On the DUF736 family protein, the 68-residue minibinder covers a surface built mostly from β-strands, with adjoining loops and the end of the chain at its edge.

Target, DUF736 family protein: MSQIGSFTLSNDGTYTGTIKTLAIDAKARLVPSDPAATSDKAPDLRVIVSGVEIGAAWRRTSKEDRTYHSAKLDDPSFSAPIYANLFEGDDGKYALIWSR
Starting binder: SYEEAFDKLFQLLAGDDPEADLKVNQFMNMAEEGDFGEEAKEVIKELLKIFDDEQKKEFMELVKEIMS

The two are predicted to dock like this:
């Protein structure tokens, strides 16, 4: 289990931070999707890395009524999609967690 | 199809167990790299402990499709 990103949440619902792996070291934003696209399958967030949209995230609510997200990152430079989760940490920041 | 199986698996938990969601994502990262070894089997076993009977059936059907 690895933390590959750290974000802070703004009042407008945007997460701003960074994604850092061996291959990626860039500013990133998780931006609320168009509210007009409100199907069960539509993502809640678009993942923008260095100004390029490379993924999406879907909001989840735990049994304890805590919000988290499941995210899929996919870019032509990746050999395969990357799946990760955004969880709130104890310090009020949000950690993007990846594991294999 | 292979892609449809991944999409269904990604949506399977629709979101009330963060630990299960994390492990499904872990399994999908392994599967995208073609890693179906002992660690992937252990992740599957852990998920089967978490899932209810309906989730187990759907999960195993999707795993079989992915691994075939």

The site combines aromatic residues (Trp58, Tyr68, Tyr83, Phe87, Trp98) with basic ones (Arg60, Lys63, Lys72, Arg100). In the starting design, Phe10 on helix 1 lay against Trp58, Ser70, Ala71 and Tyr83, while the loop at Gly15 and Asp16 paired its backbone with that of Thr61 and Lys63. Helix 2 supplied most of the polar contacts: Asp21 formed a salt bridge with Arg60, and the Asn25, Gln26 and Asn29 side chains hydrogen-bonded to the target.

All structures and binding outcomes here were computed by a structure prediction model; none was measured. Each design was built on the baseline, the best-ranked design so far, and replaced it only if ranked higher.

## Design 1: F10L and A14D

The F10L and A14D substitutions altered helix 1 and the loop after it. Phe10 covered Trp58, Ser70, Ala71 and Tyr83, and its backbone hydrogen-bonded to Arg60; Ala14 had no steady target contact. The pair was predicted to outperform the baseline, and it became the new one. Leu10 kept the backbone bond and rested on Trp58 and Arg60, while binder Phe6 now packed against Trp58. Asp14 came lightly near Arg60, where opposite charges may have helped, although the two substitutions were not separated.

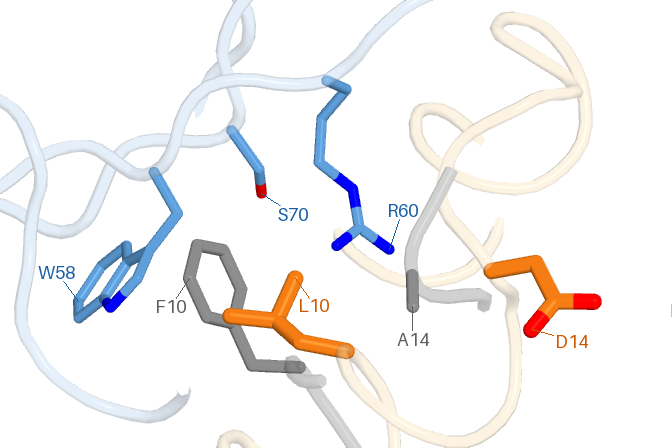
Close-up of F10L and A14D beside target Trp58, Arg60 and Ser70, with the old side chains gray, the new ones orange, the target's residues blue, and the old binder laid onto the new pose. These views use one predicted model apiece and draw its polar contacts as dashes; some don't hold up in repeat predictions, and the text doesn't count them.

## Design 2: Y2V and F6P

Y2V replaced a tyrosine in light contact with Tyr83. F6P replaced the helix 1 phenylalanine that lay across Trp58, Lys72 and Tyr83. Together, the substitutions were predicted to reduce affinity for the target, and the baseline stood. Val2 made no steady contact and Pro6 only grazed Tyr83; Leu10 also lost its contacts with Trp58 and Arg60. Loss of the aromatic ring at position 6 is a likely contributor.

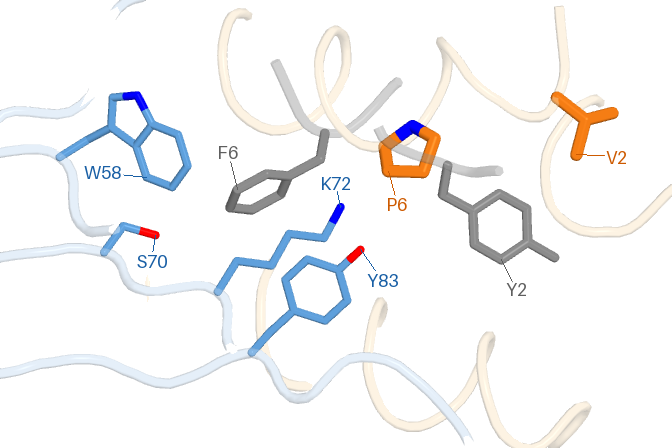
Close-up of F6P and Y2V near target Trp58, Ser70, Lys72 and Tyr83.

## Design 3: E3K and Q26L

Glu3, on helix 1, was lightly in contact with Lys72. Gln26, on helix 2, rested on Ser99 and Arg100, and its side chain hydrogen-bonded to the backbone of Arg100. Grafting E3K and Q26L onto the baseline was predicted to loosen its grip on the target by a wide margin, so neither was kept. The model gave no reliable placement for the new side chains. Leucine cannot form the hydrogen bond that glutamine made, which may be part of the cause.

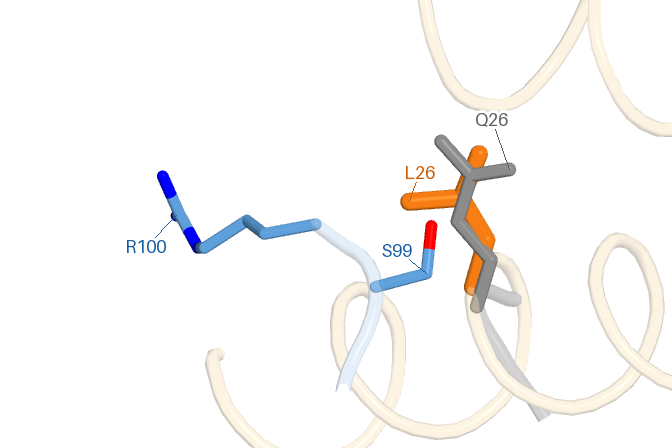
Close-up of Q26L near target Ser99 and Arg100.

## Design 4: D21V and Q26R

Asp21 formed a salt bridge with Arg60 and a hydrogen bond with Tyr68; Gln26 held the Arg100 backbone. For the D21V and Q26R variant, the interface was predicted to bind far worse, and the baseline was retained. No trustworthy pose shows what replaced the old contacts. Valine has no charge to pair with Arg60, and arginine brings a positive charge towards Arg100; either could have contributed.

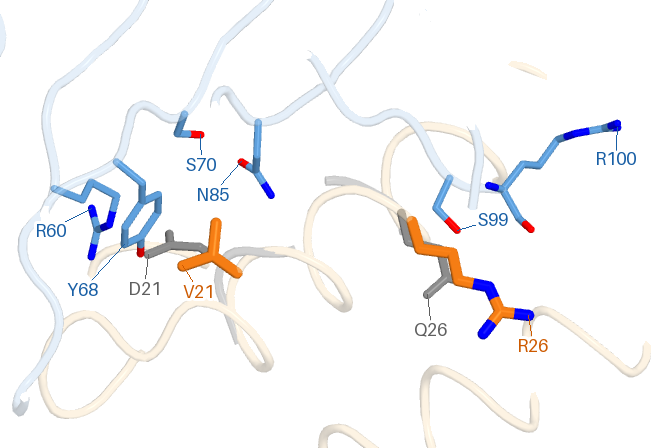
Close-up of D21V and Q26R near target Arg60, Tyr68, Ser70, Asn85, Ser99 and Arg100.

## Design 5: F6K and D14V

F6K changed the phenylalanine lying on Trp58, Lys72 and Tyr83, and D14V changed the aspartate near Arg60. The pair is worth a look because it was predicted to impair binding severely; the baseline was unchanged. Lys6 kept only a slight contact with Tyr83, and Val14 none that was steady. Asp17 and Asp21 also lost contacts with Tyr68 and Arg60, respectively. As with F6P, an aromatic surface was lost beside Trp58, a plausible reason for the decline.

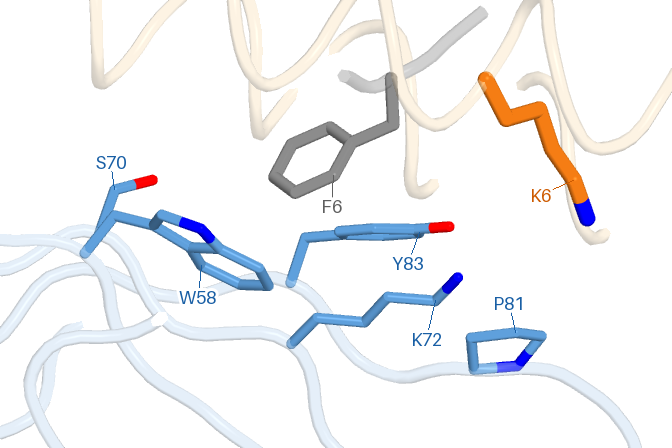
Close-up of F6K near target Trp58, Ser70, Lys72, Pro81 and Tyr83.

## Design 6: L10Y and P18F

Leu10 rested on Trp58 and Arg60 and made a backbone hydrogen bond to Arg60. Pro18, at the start of helix 2, sat against Ser62, Tyr68 and Phe87. For the L10Y and P18F variant, affinity relative to the baseline was predicted to fall sharply, and it was set aside. Tyr10 moved to Ser70, with a hydrogen bond, while Phe18 kept Tyr68 and Phe87 but not Ser62. Phe6 lost Trp58, and Gly15 lost its bonds to Thr61 and Tyr68. The added bulk may have displaced neighboring contacts.

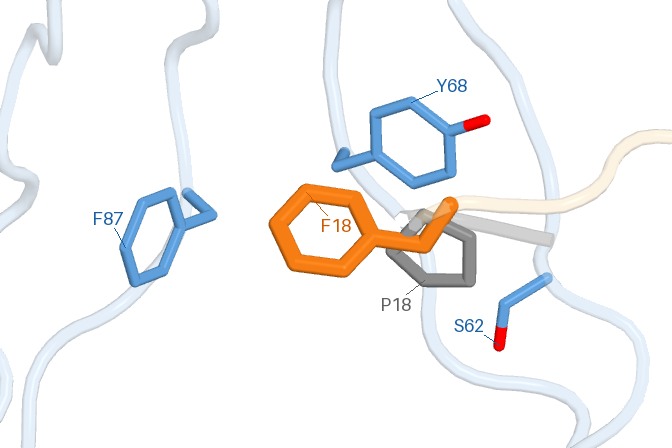
Close-up of P18F near target Ser62, Tyr68 and Phe87.

## Design 7: D14S and Q26D

This substitution set changed Asp14, lightly in contact with Arg60, and Gln26, bound to the Arg100 backbone and resting on Ser99. It was predicted to underperform the baseline by a large margin and was not adopted. Neither new side chain had a dependable pose. Aspartate is shorter than glutamine, so it may not have reached the same contacts.

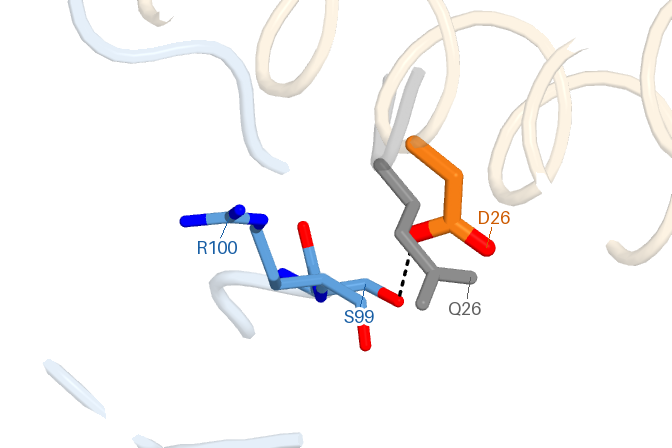
Close-up of Q26D near target Ser99 and Arg100.

## Design 8: D16W and Q26E

Asp16 paired its backbone with that of Lys63 and lay against that residue; Gln26 held Arg100. The D16W and Q26E substitutions were predicted to reduce affinity for the target greatly, leaving the baseline in place. Trp16 only skimmed Thr61, Ser62, Lys63 and Tyr68, without the backbone pairing. Glu26 still lay on Ser99 and Arg100 but lost its hydrogen bond. Tryptophan's size may have disturbed the loop, where Gly15 and Asp17 also lost bonds to Tyr68.

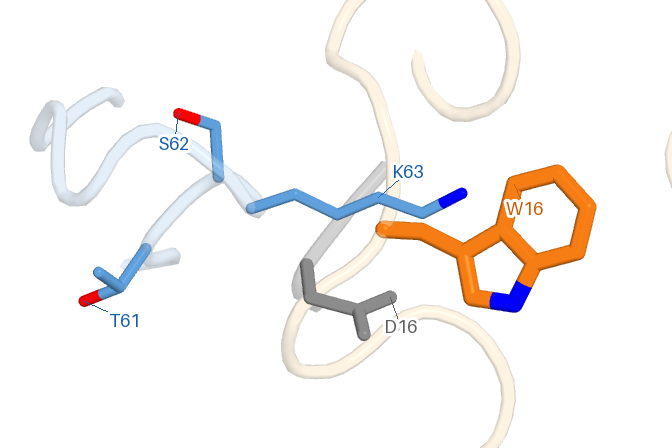
Close-up of D16W near target Thr61, Ser62 and Lys63.

## Design 9: Q26E and E33N

Gln26 made its usual contacts with Ser99 and Arg100, and Glu33, further along helix 2, formed a salt bridge with Arg100. Grafting Q26E and E33N onto the baseline was predicted to loosen its grip markedly, and the baseline remained. Glu26 again kept its packing but not the hydrogen bond to the Arg100 backbone. Asn33 shifted to faint contact with Ser79 and Ala80. The missing bond at position 26 may matter, but E33N clouds the comparison.

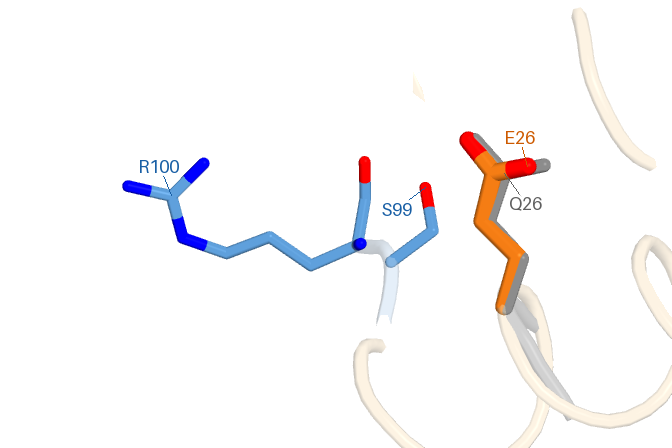
Close-up of Q26E near target Ser99 and Arg100.

## Design 10: Q26N and E32D

Gln26 was bonded to the Arg100 backbone; Glu32 lay on Pro81 and Tyr83 and hydrogen-bonded to Tyr83. With Q26N and E32D in place, the interface was predicted to bind far worse, and the baseline carried on. The model offered no firm position for either residue. Both replacements keep the chemical group but shorten the side chain, so reach may have been the difficulty.

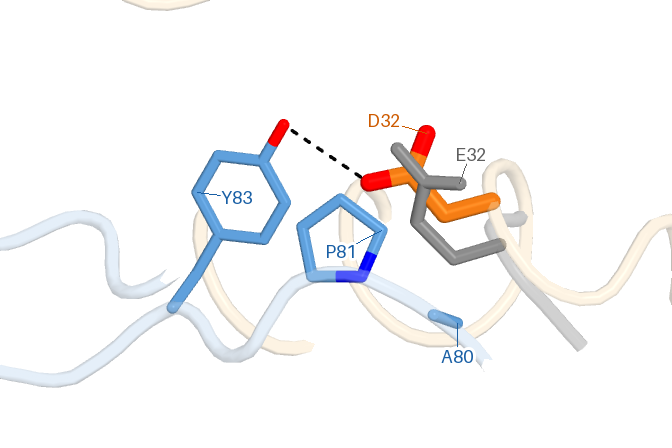
Close-up of E32D near target Ala80, Pro81 and Tyr83.

## Design 11: D16N and N29M

Asp16 paired with the Lys63 backbone. Asn29, on helix 2, used its side chain to hydrogen-bond to the backbones of Tyr83 and Ser99, and packed against Tyr83 and Trp98. D16N with N29M is worth a look because it was predicted to impair binding heavily; it was not carried forward. The new contacts could not be resolved with confidence. Methionine's nonpolar side chain cannot replace asparagine's hydrogen bonds, a probable cost.

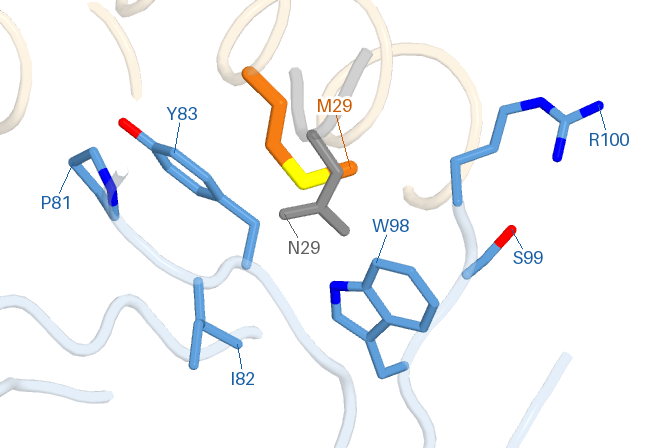
Close-up of N29M near target Pro81, Ile82, Tyr83, Trp98, Ser99 and Arg100.

## Design 12: D17S and E32A

Asp17 made a backbone hydrogen bond to Tyr68, and Glu32 hydrogen-bonded to Tyr83 while resting on it and Pro81. For the D17S and E32A variant, affinity was predicted to drop far below the baseline, which was kept. Ser17 touched Tyr68 only lightly, and Ala32 made slight contact with Ala80 and Pro81. Alanine's small, nonpolar side chain cannot restore the bond to Tyr83, which may explain part of the loss.

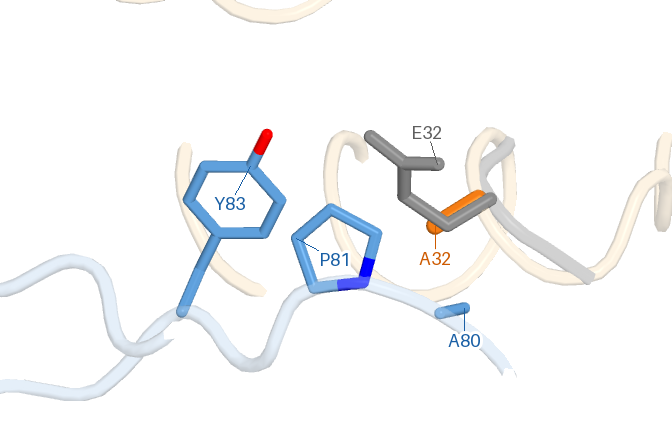
Close-up of E32A near target Ala80, Pro81 and Tyr83.

## Design 13: D16R and D17S

This substitution set changed two neighboring loop residues: Asp16, paired with the Lys63 backbone, and Asp17, whose backbone hydrogen-bonded to Tyr68. It was predicted to outperform the baseline and took its place. Arg16 preserved both the backbone pairing and the packing on Lys63. Ser17 kept only a light contact with Tyr68, while Gly15 lost its bond to Thr61 and Glu33 its packing on Arg100. The contacts do not explain the gain.

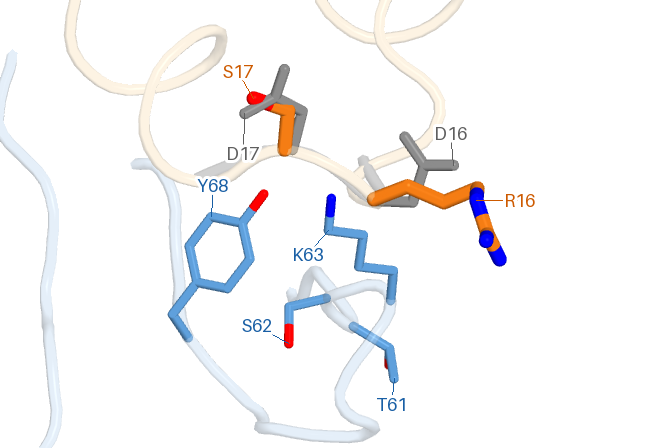
Close-up of D16R and D17S near target Thr61, Ser62, Lys63 and Tyr68.

## Design 14: D21V and L22F

Asp21 bridged to Arg60 and hydrogen-bonded to Tyr68; its neighbor Leu22 packed against Met1 and Phe87. The D21V and L22F substitutions were predicted to reduce affinity for the target substantially, so the baseline was unaltered. Neither new residue was placed convincingly. Valine again removed the charge facing Arg60, a likely contributor, but the effect of L22F cannot be separated.

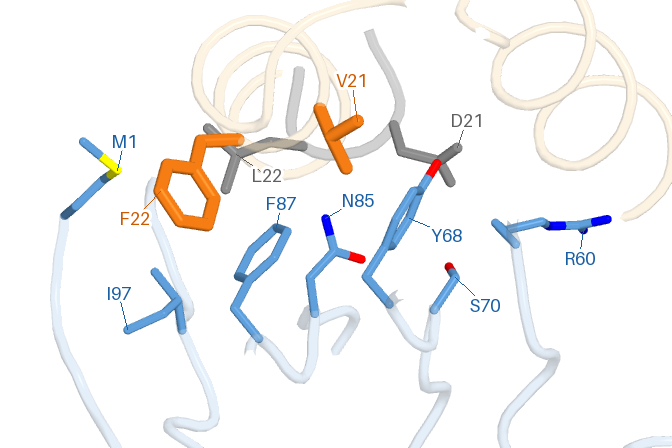
Close-up of L22F and D21V near target Met1, Arg60, Tyr68, Ser70, Asn85, Phe87 and Ile97.

## Design 15: Q11E and P18I

Gln11, on helix 1, lightly touched Lys41, and Pro18 sat on Ser62 and Tyr68. Grafting Q11E and P18I onto the baseline was predicted to weaken its grip on the target considerably, and neither was retained. Glu11 made slight contact with Lys41 and Arg60, and Ile18 covered Ser62, Tyr68 and Phe87. Gly15 lost its bond to Tyr68, and Arg16 its packing on Lys63. The contacts at the substituted positions do not account for the decline.

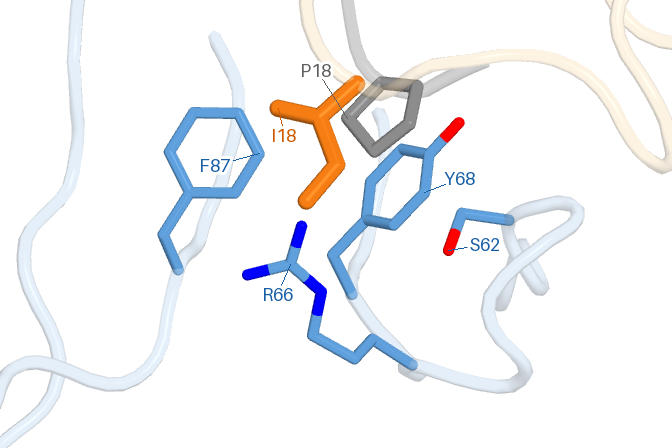
Close-up of P18I near target Ser62, Arg66, Tyr68 and Phe87.

## Design 16: F6P and R16G

Phe6 lay on Trp58, Lys72 and Tyr83; Arg16 paired with the Lys63 backbone and packed against that residue. With F6P and R16G, the interface was predicted to bind much worse, and the baseline was preserved. Pro6 had no steady contact, and Gly16 only brushed Tyr68. Leu10 and Gly15 lost backbone bonds to Arg60 and Tyr68. Losing the aromatic side chain at position 6 is again a plausible cause, alongside the loss of Arg16's contacts.

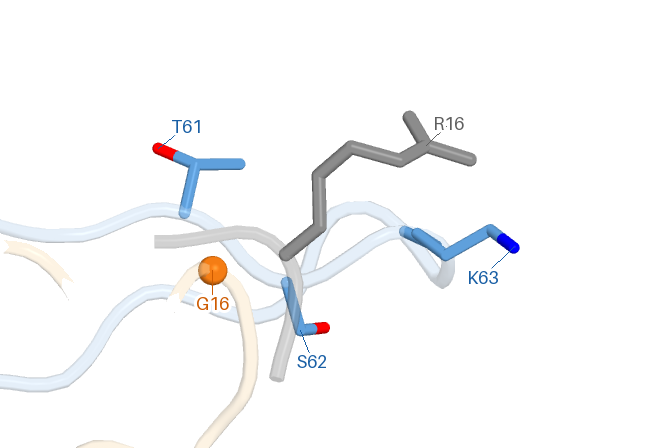
Close-up of R16G near target Thr61, Ser62 and Lys63.

## Design 17: E19P and D21V

Glu19, early in helix 2, had no steady target contact, whereas Asp21 held Arg60 and Tyr68. E19P with D21V is worth a look because it was predicted to impair binding strongly; the baseline was not replaced. The model left both new side chains without a credible position. Loss of the negative charge at position 21 is a consistent suspect, though E19P may also have contributed.

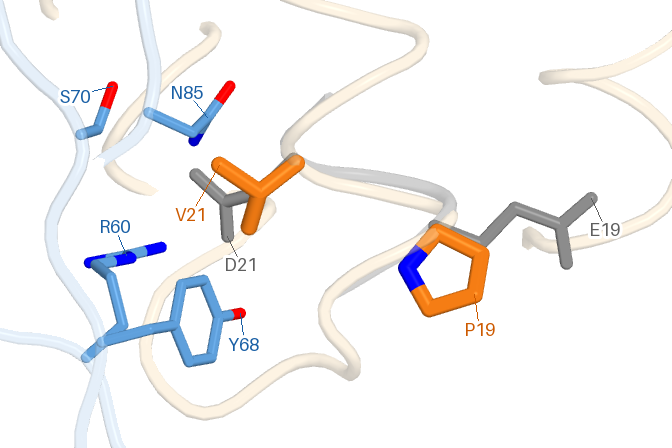
Close-up of D21V and E19P near target Arg60, Tyr68, Ser70 and Asn85, with the variant laid onto the earlier design's pose.

## What this target wants from a binder

The best-ranked design was Design 13, carrying F10L, A14D, D16R and D17S; it was predicted to bind far better than the starting binder.

Final binder: SYEEAFDKLLQLLDGRSPEADLKVNQFMNMAEEGDFGEEAKEVIKELLKIFDDEQKKEFMELVKEIMS

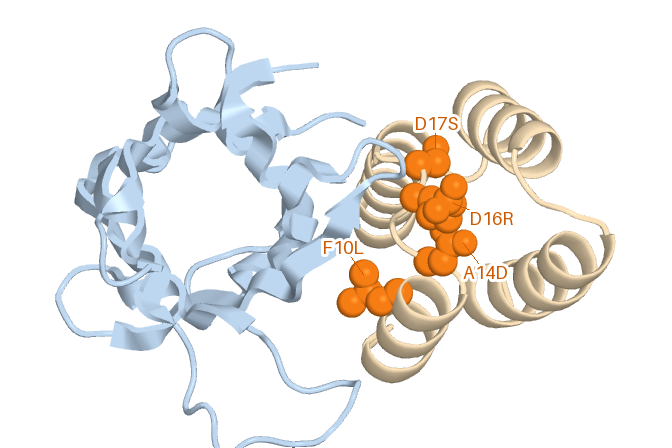
The whole final complex, with the target pale blue, the binder pale orange, and the side chains that differ from the start shown as orange spheres.

The predictions favor an aromatic residue at position 6 against Trp58, Lys72 and Tyr83, and a leucine at position 10, where both the original phenylalanine and a tyrosine appeared in lower-ranked designs. In the loop, position 16 should keep its backbone pairing with Lys63: arginine did so, whereas tryptophan and glycine did not. Serine at 17 was acceptable beside Arg16. Proline at 18 is the safer choice, as both designs replacing it fell far behind.

On helix 2, an acidic residue at 21 suits Arg60 and Tyr68; all three designs with valine there were ranked far lower. Position 26 favors glutamine, whose length and polarity suit the Arg100 backbone; leucine, arginine, aspartate, glutamate and asparagine all appeared in much weaker designs. Asparagine at 29 and glutamate at 32 also appear worth keeping for their hydrogen bonds. Glu33 seems less essential, since its contact with Arg100 was absent from the best design.

The predictions therefore advise against removing the aromatic group at 6, the charge at 21 or the hydrogen-bonding side chains along helix 2. Because every design changed two residues at once, these remain inferences about positions, not isolated effects.